Replacements in a minibinder against a Bet v I/Major latex protein domain

The starting design is a 63-residue minibinder that meets its target through an N-terminal loop and the first two of its three helices. The target is a Bet v I/Major latex protein domain-containing protein from Mesangiospermae. All structures and binding effects here are model predictions, not experimental observations.

Target sequence: MSAPVTFTEEFSSSVPAPRLFKALIIDGDNLMPKIMPQAIKSVELIHGDGGPGSIKQMNFADGSPLKFVKHRIDALDKEKMTYSYSMVEGGELGNKIESISYEIKMEATPDGGCKGANVSKYLPKPGIVINEEEIKAGKEKATAVFKAVEAYLLANPETYA

Starting design: MSFFEFYITDEVILKILDYYFEEAKEKKSEAAFVIFRAVAEARADGLEKKGGDKDELLRSVFQ

A model of the two together, with the target as the first chain:
Amino acid sequence: MSAPVTFTEEFSSSVPAPRLFKALIIDGDNLMPKIMPQAIKSVELIHGDGGPGSIKQMNFADGSPLKFVKHRIDALDKEKMTYSYSMVEGGELGNKIESISYEIKMEATPDGGCKGANVSKYLPKPGIVINEEEIKAGKEKATAVFKAVEAYLLANPETYA
Amino acid sequence: MSFFEFYITDEVILKILDYYFEEAKEKKSEAAFVIFRAVAEARADGLEKKGGDKDELLRSVFQ
Repeated sequence: MSAPVTFTEEFSSSVPAPRLFKALIIDGDNLMPKIMPQAIKSVELIHGDGGPGSIKQMNFADGSPLKFVKHRIDALDKEKMTYSYSMVEGGELGNKIESISYEIKMEATPDGGCKGANVSKYLPKPGIVINEEEIKAGKEKATAVFKAVEAYLLANPETYA
Repeated sequence: MSFFEFYITDEVILKILDYYFEEAKEKKSEAAFVIFRAVAEARADGLEKKGGDKDELLRSVFQ
């Protein structure tokens, strides 16, 4: 019998929370291929209008070990700065993982920056034990992606202001 | 859409570093250099946590 495994990744930045939310969540489909074309080739809306129920396909750059992932948008609240989505095809899904869901929340800090958390839940298929160390290692490499976006915003102060 | 959706390998990180290093050098772009440095430092910090040789990585990146 399998139970979900939950990971929480906390983050902070001197970039104001509304600005980070606009860059990463609202316009992330355009921003990510622009600043990281070596990782993300494109993001396409393949079903829906971009709101809850929509499906997006992220295509990874040539030579990547994975070709694509499809995400369903589950919720988006611009005022609360919360966003949730689920992996529905490709990516890490396969013989071992039944489902993966993600929740992101950002909050303004008193000093004018941002703090937030990304919560992910992995449901293994029956009889499967998830390699948590492997997942944590991948999340550590993702810090580089976050730092690239942060640096881009700081270097381009008018963008998403 | 996910800013923590992570299928980033070491090879991809090196390609990102090469891209921004060349951008900073060839176009004398301060913005590209800042991005390059942020990515390099984040990766070096990750190697330190796993017992990797941070000094060797930084030397190879800044050669």

In the binder's loop, Glu5 hydrogen-bonds to target Tyr102, while Tyr7 and Ile8 rest on target Phe60 and Val145. Helix 1 lies along target Ile35 to Ala39, and its Asp10 forms a salt bridge with target Lys141. Helix 2 follows the target from Ala137 to Tyr152. Each mutant is made from, and compared with, the best design so far, called the parent.

1. Ile8→Asn/Ala38→Glu is a poorer predicted binder, with no reliable placement on the target. In the parent, Ile8 lies against target Val145 and Ala38 against target Lys147. A polar amide may suit the valine surface badly, though the larger glutamate could also be responsible.

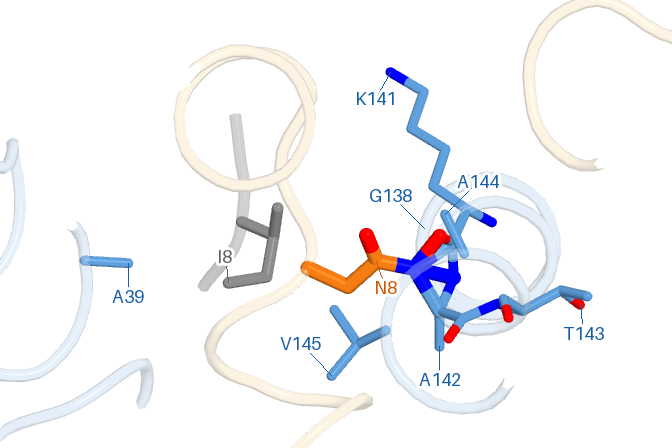
Ile8→Asn near target Lys141, Ala142 and Val145, with the old side chain gray, the new one orange and target residues blue. Throughout, dashed lines are the polar contacts of just the one model drawn; the text follows the consensus of the predictions, so the two can differ.

2. With Met1→Asn/Glu5→Ile/Val39→Trp, the modelled interaction gets weaker. Binder position 5 trades its hydrogen bond to target Tyr102 for packing against Gly138 and Ala142. Where Val39 meets target Ala148, the tryptophan reaches target Met36, Ala144 and Val145. The binder shifts, perhaps to accommodate that bulk, and its Asp10 loses the salt bridge.

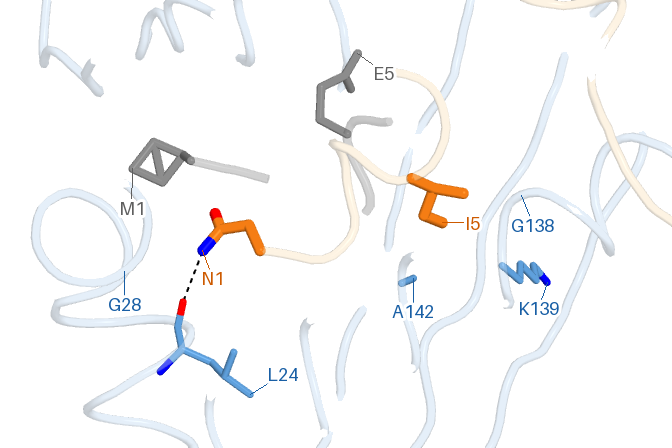
Met1→Asn/Glu5→Ile near target Leu24, Gly138 and Ala142, with the parent overlaid on the mutant's pose.

3. Predicted affinity rises with Arg43→Tyr, and this mutant becomes the parent. The arginine sits close to target Lys141, another positive charge, whereas the tyrosine makes no lasting contact. Relief of repulsion is the likely benefit, even though binder Lys50 now approaches the same lysine.

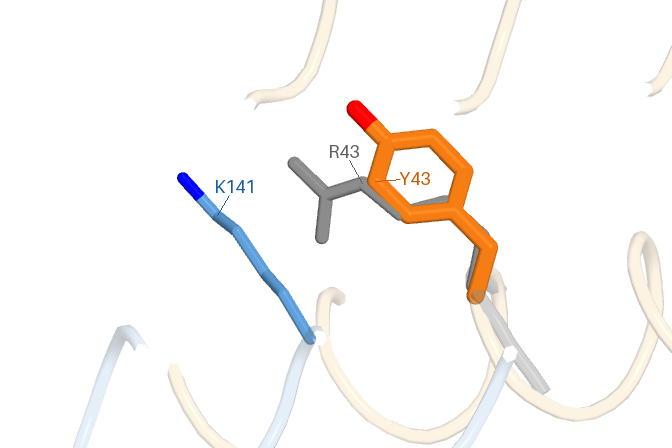
Arg43→Tyr beside target Lys141.

4. Phe3→Leu/Phe4→Trp/Val39→Glu brings a large predicted loss, and its binding position is uncertain. The parent's Phe3 nestles against target Met58, His71 and Tyr102, its Phe4 against target Met32, Ile40 and Val145, and its Val39 against target Ala148. Reshaping both aromatic side chains may spoil their fit, and glutamate brings charge to a nonpolar contact.

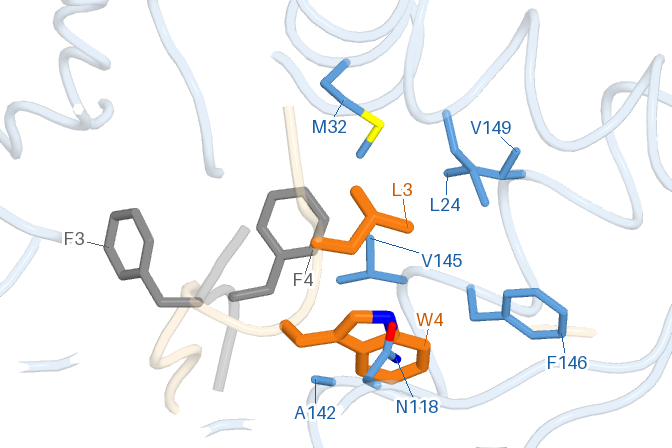
Phe3→Leu/Phe4→Trp overlaid on the parent's pose, near target Leu24, Met32 and Val145.

5. Glu5→Asp/Tyr7→His/Asp10→Glu is expected to be a weaker binder. In this parent, Glu5 bonds to target Tyr122 and Lys139; the shorter aspartate turns to target His71 and Tyr85. Binder position 7 leaves target Phe60 and Leu66 for Glu92, and position 10 loses its salt bridge to target Lys141. Conserving a charge does not guarantee conserving its partner.

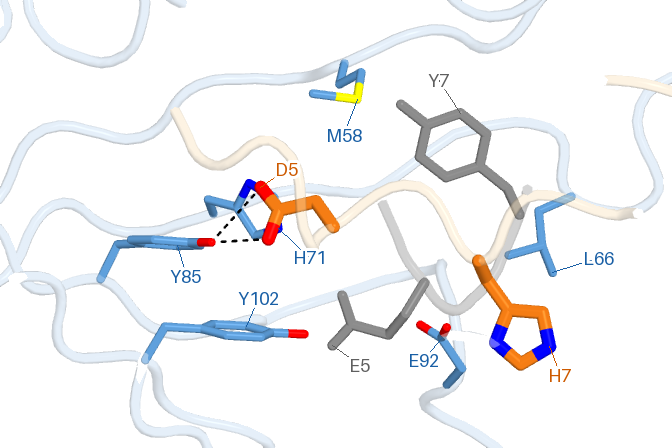
Glu5→Asp/Tyr7→His near target His71, Tyr85 and Glu92, with the parent overlaid on the mutant's pose.

6. Predicted affinity falls sharply with Phe3→Tyr/Ile13→Val/Lys15→Leu/Ala38→Ser. The replaced residues all touch the target, around its Met58, Lys141, Gln38 and Lys147 respectively. No dependable pose emerges, so the damage cannot be traced to one replacement.

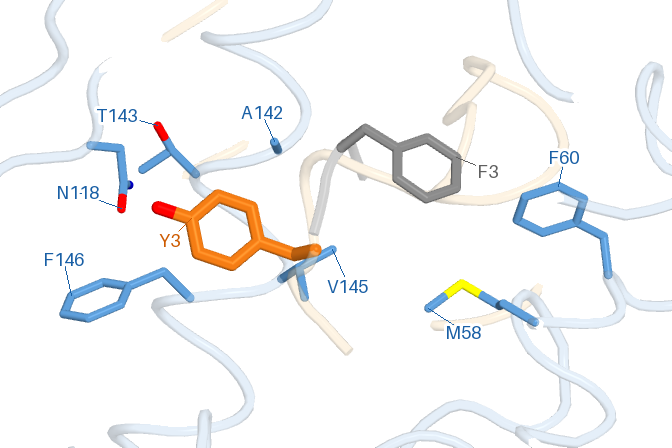
Phe3→Tyr overlaid on the parent's pose, near target Met58, Phe60 and Val145.

7. Phe3→Tyr/Glu5→Gln/Lys49→Ile gives a predicted loss. Binder Tyr3 keeps target Met58 but loses His71 and Tyr102. Binder Gln5 hydrogen-bonds to target Tyr122 and Lys139 but, being neutral, cannot keep the salt bridge. Either change could matter, while the parent's Lys49 only grazes target Glu140.

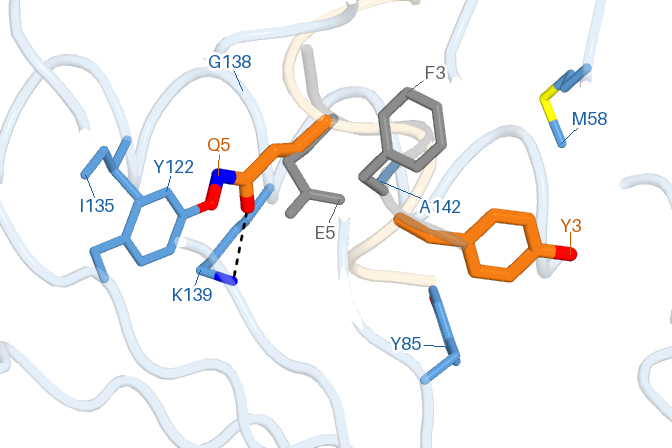
Phe3→Tyr/Glu5→Gln with target Met58, Tyr122 and Lys139.

8. The modelled interaction gets stronger with Ile16→Gln/Ala31→Glu, and both replacements are carried forward. Binder Gln16 retains the packing against target Met36 and Gln38 and adds hydrogen bonds to the target backbone at Gln38 and Ala39. Whereas Ala31 scarcely reaches target Ala155, the longer glutamate lies against target Tyr152 and hydrogen-bonds to Asn156. Binder Ala38 and Ala42 give up some packing.

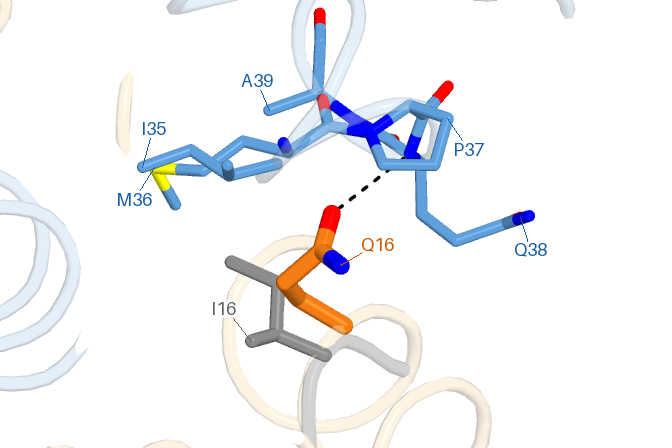
Ile16→Gln beside target Met36, Gln38 and Ala39.

9. Phe3→Asn/Lys15→Arg/Glu31→Met is a far poorer predicted binder and cannot be placed with confidence. Small, polar asparagine probably cannot substitute for the ring lying against target Met58, His71, Tyr85 and Tyr102, and methionine is ill suited to keeping the hydrogen bond to target Asn156. The parent's Lys15 makes only marginal contact.

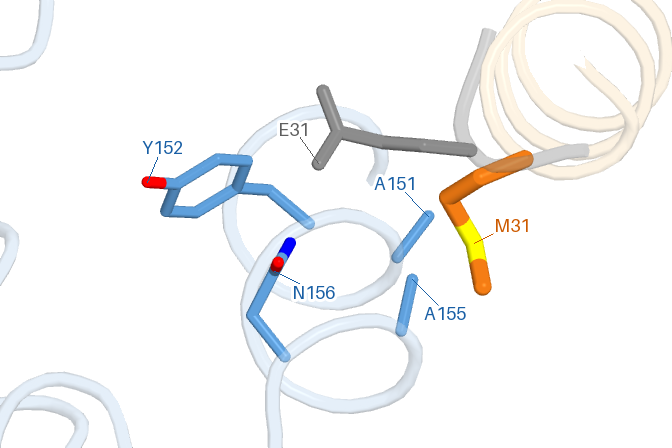
Glu31→Met overlaid on the parent's pose, near target Tyr152 and Asn156.

10. Gln16→Ile leaves predicted affinity about the same, and the parent stays. The backbone hydrogen bonds disappear, but packing against target Met36 and Gln38 persists, and binder Ala38 and Ala42 regain their contacts. This reversal suggests that Glu31 supplies most of the gain in mutant 8.

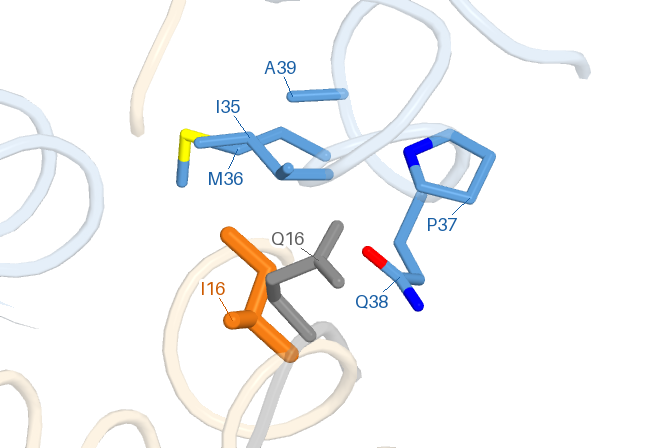
Gln16→Ile beside target Met36, Gln38 and Ala39.

11. Phe6→Gly/Tyr7→Val/Ile8→Met/Gly46→Val yields a predicted gain and becomes the parent. Binder Gly6 and Val7 shed some packing but keep, respectively, the backbone hydrogen bond to target Glu92 and the contact with target Phe60. Flexible Met8 leaves target Lys141 and reaches Met36 and Ala142 as well as Val145. Binder Val46 rests on target Glu140 and Lys141, where glycine offers almost nothing. The added packing plausibly helps, but no replacement is tested alone.

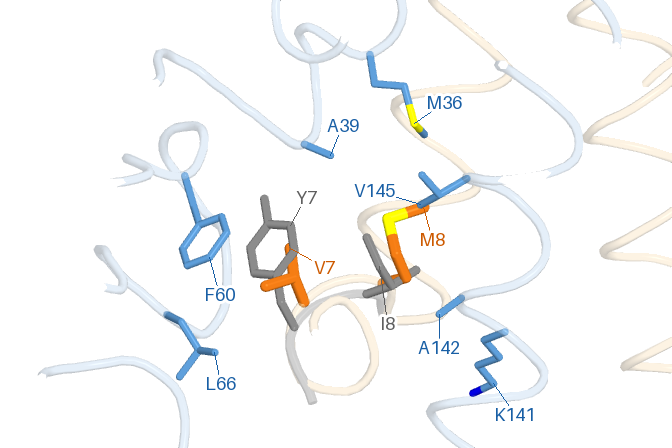
Tyr7→Val/Ile8→Met among target Met36, Phe60, Ala142 and Val145.

12. With Phe4→Tyr/Gln16→Ile, the modelled interaction is essentially unchanged, and neither replacement is kept. Binder Tyr4 adds target Met32 to the ring's contacts with Ile40, Met58 and Val145. This may be offset by the lost hydrogen bonds at binder position 16 and by Met8 parting from target Met36.

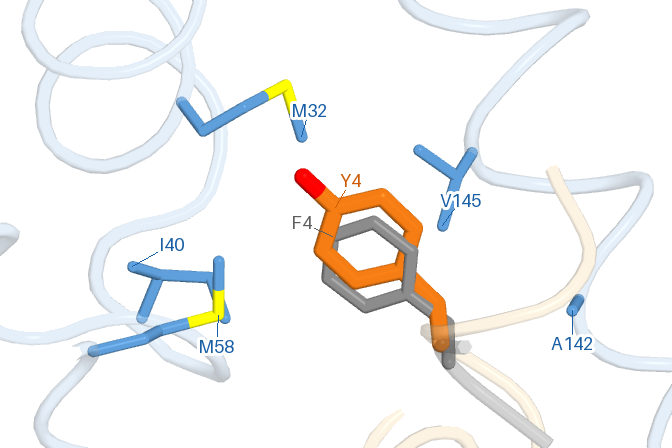
Phe4→Tyr among target Met32, Ile40, Met58 and Val145.

13. Val12→Ile/Lys50→Glu is predicted to bind about as well as the parent, which remains in place. Isoleucine rests on target Ala39 just as valine does. Binder position 50 leaves target Ala137 and only brushes Lys141, so the reversed charge earns no salt bridge.

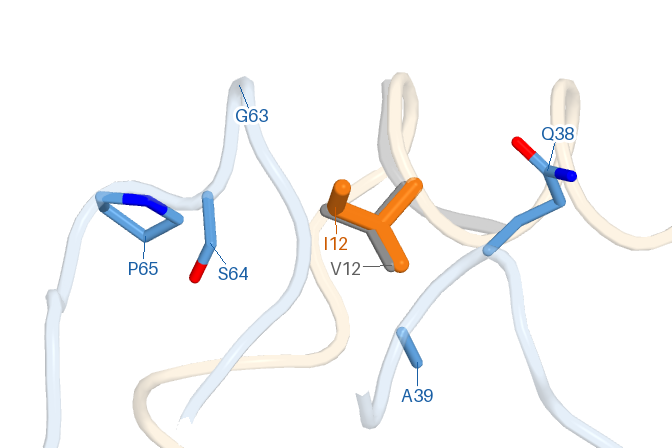
Val12→Ile near target Ala39, Ser64 and Pro65.

14. Predicted affinity holds steady with Val34→Ala/Asp55→Glu/Ser60→Glu, and the parent is retained. Binder position 34 only skims target Ala151 with either side chain, and positions 55 and 60 in helix 3 make no stable contact. A new backbone hydrogen bond between binder Ser2 and target Lys139 brings no evident benefit.

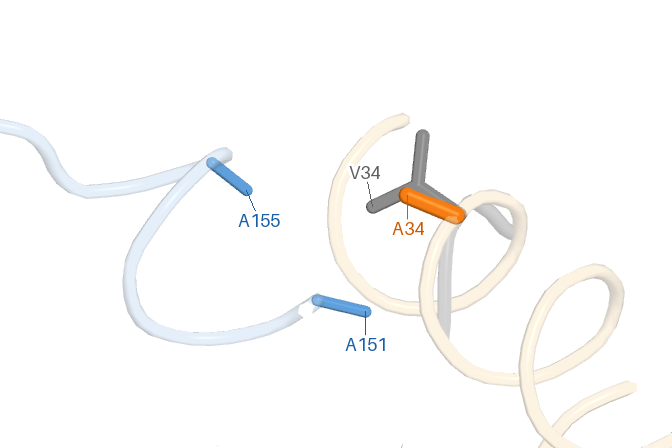
Val34→Ala near target Ala151 and Ala155.

15. The modelled interaction gets weaker with Phe3→Tyr/Ile13→Met/Lys50→Arg. As in mutant 7, binder Tyr3 loses target Tyr102, hinting that the extra hydroxyl displaces the ring. Binder position 13 moves from target Lys141 to Ala144, and Arg50 brings positive charge near target Lys141, which may add repulsion.

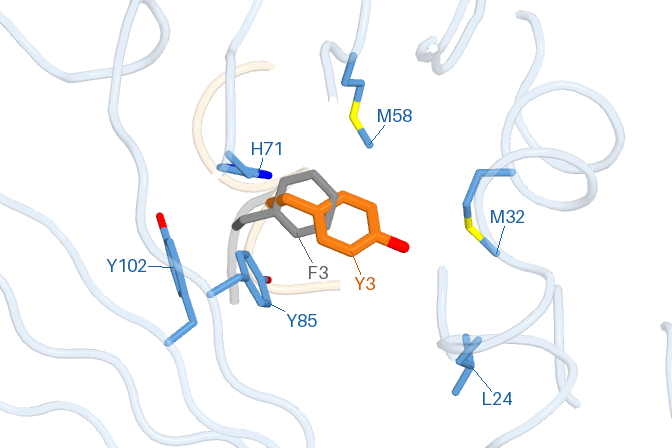
Phe3→Tyr among target Met58, His71, Tyr85 and Tyr102.

16. Gln16→Ile/Leu17→Ile shows no clear predicted gain or loss and is not carried forward. Binder position 17 stays off the target before and after. Position 16 again keeps its packing against target Met36 and Gln38 without the hydrogen bonds, which therefore seem dispensable.

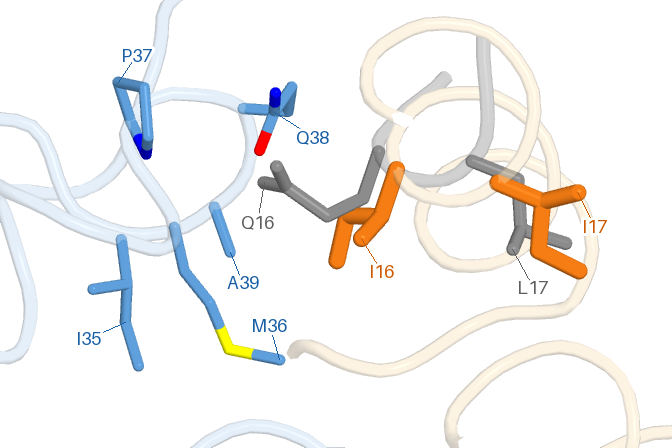
Gln16→Ile/Leu17→Ile with target Met36, Pro37 and Gln38.

17. Ser2→Phe/Glu31→Ala is expected to be a much weaker binder. The parent's small Ser2 sits against target Tyr102, while phenylalanine reaches target Phe11, Ile25 and Ile104. The pose changes, and binder Phe3 loses target Tyr102. Binder Ala31 also forfeits target Tyr152 and Asn156, so both replacements may contribute.

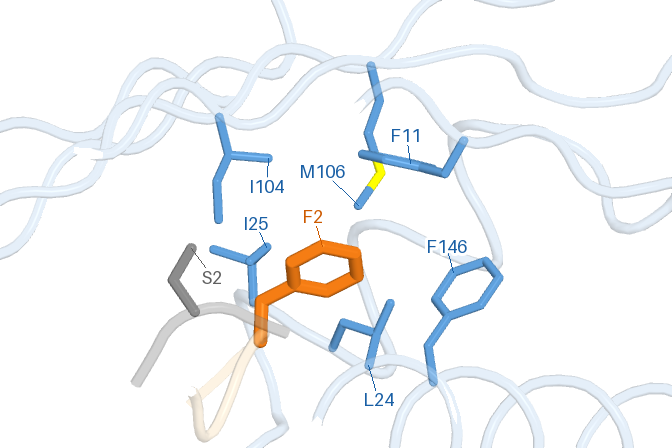
Ser2→Phe near target Phe11, Ile25 and Ile104, with the parent overlaid on the mutant's pose.

18. Val12→Ile alone makes little difference to predicted affinity, so the parent stands. The larger side chain keeps target Ala39 and also reaches Ser64, a contact that apparently adds little.

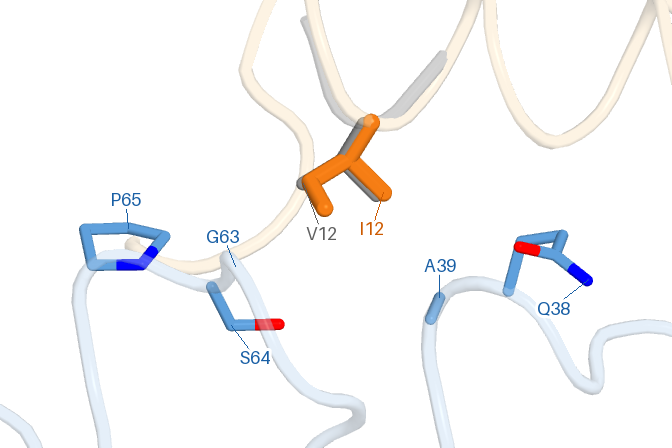
Val12→Ile beside target Ala39 and Ser64.

19. Phe4→Tyr/Val12→Ile/Leu57→Phe is a better predicted binder, and all three replacements are kept. Binder Tyr4 again adds target Met32, Ile12 stays on target Ala39, and position 57 remains off the interface. Elsewhere, binder Glu5 gains a hydrogen bond to target Tyr102, and binder Asp10 packs against target Lys141. The first two replacements also occur in neutral mutants, so Phe57 or the combination may matter; the contacts do not settle which.

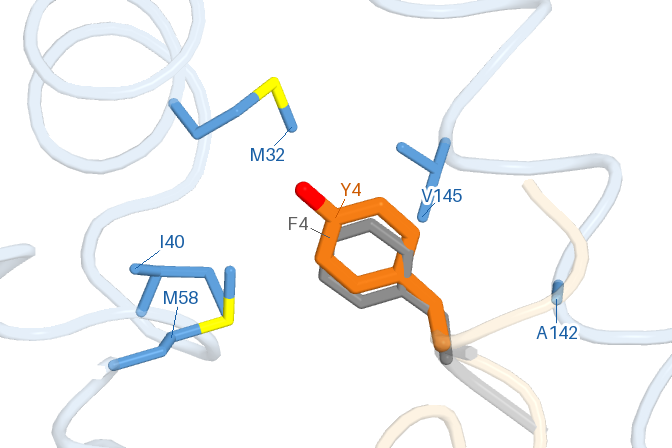
Phe4→Tyr with target Met32, Ile40, Met58 and Val145.

Mutant 19 is the best design overall and a far better predicted binder than the start. It carries Phe4→Tyr/Phe6→Gly/Tyr7→Val/Ile8→Met/Val12→Ile/Ile16→Gln/Ala31→Glu/Arg43→Tyr/Gly46→Val/Leu57→Phe.

Final design: MSFYEGVMTDEIILKQLDYYFEEAKEKKSEEAFVIFRAVAEAYADVLEKKGGDKDEFLRSVFQ

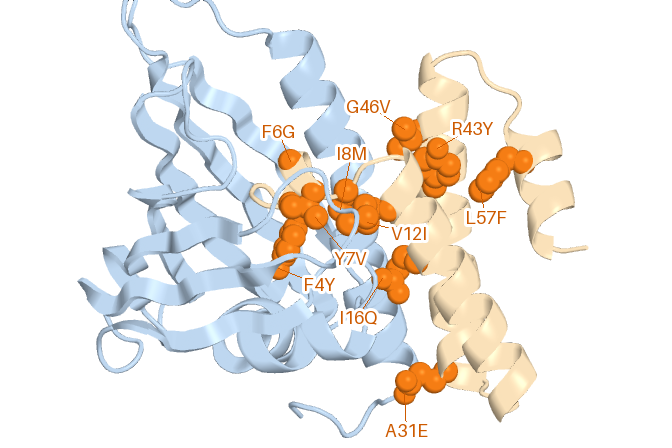
The whole final complex, with the target pale blue, the binder pale orange and side chains that differ from the start as orange spheres.

For this target, the predictions favor a binder loop anchored by aromatic rings: phenylalanine at position 3, against target Met58, His71, Tyr85 and Tyr102, and tyrosine or phenylalanine at position 4, against target Ile40, Met58 and Val145. Around these they favor a small residue at 2, glutamate at 5 to pair with target Lys139, and a hydrophobic residue such as methionine at 8 against target Val145.

On the helices, they favor aspartate at binder position 10 to pair with target Lys141, glutamate at 31 to reach target Tyr152 and Asn156, and compact nonpolar side chains at 38, 39 and 46. Binder position 12 accepts valine or isoleucine, and 16 accepts glutamine or isoleucine.

The predictions disfavor positive charge near target Lys141, most clearly at binder position 43. Predicted losses also accompany every replacement tried for binder Phe3, even tyrosine, as well as bulk at 2 or 39 and polar residues at 8, 38 or 39. Those replacements all come in combinations, so their individual costs remain inferences.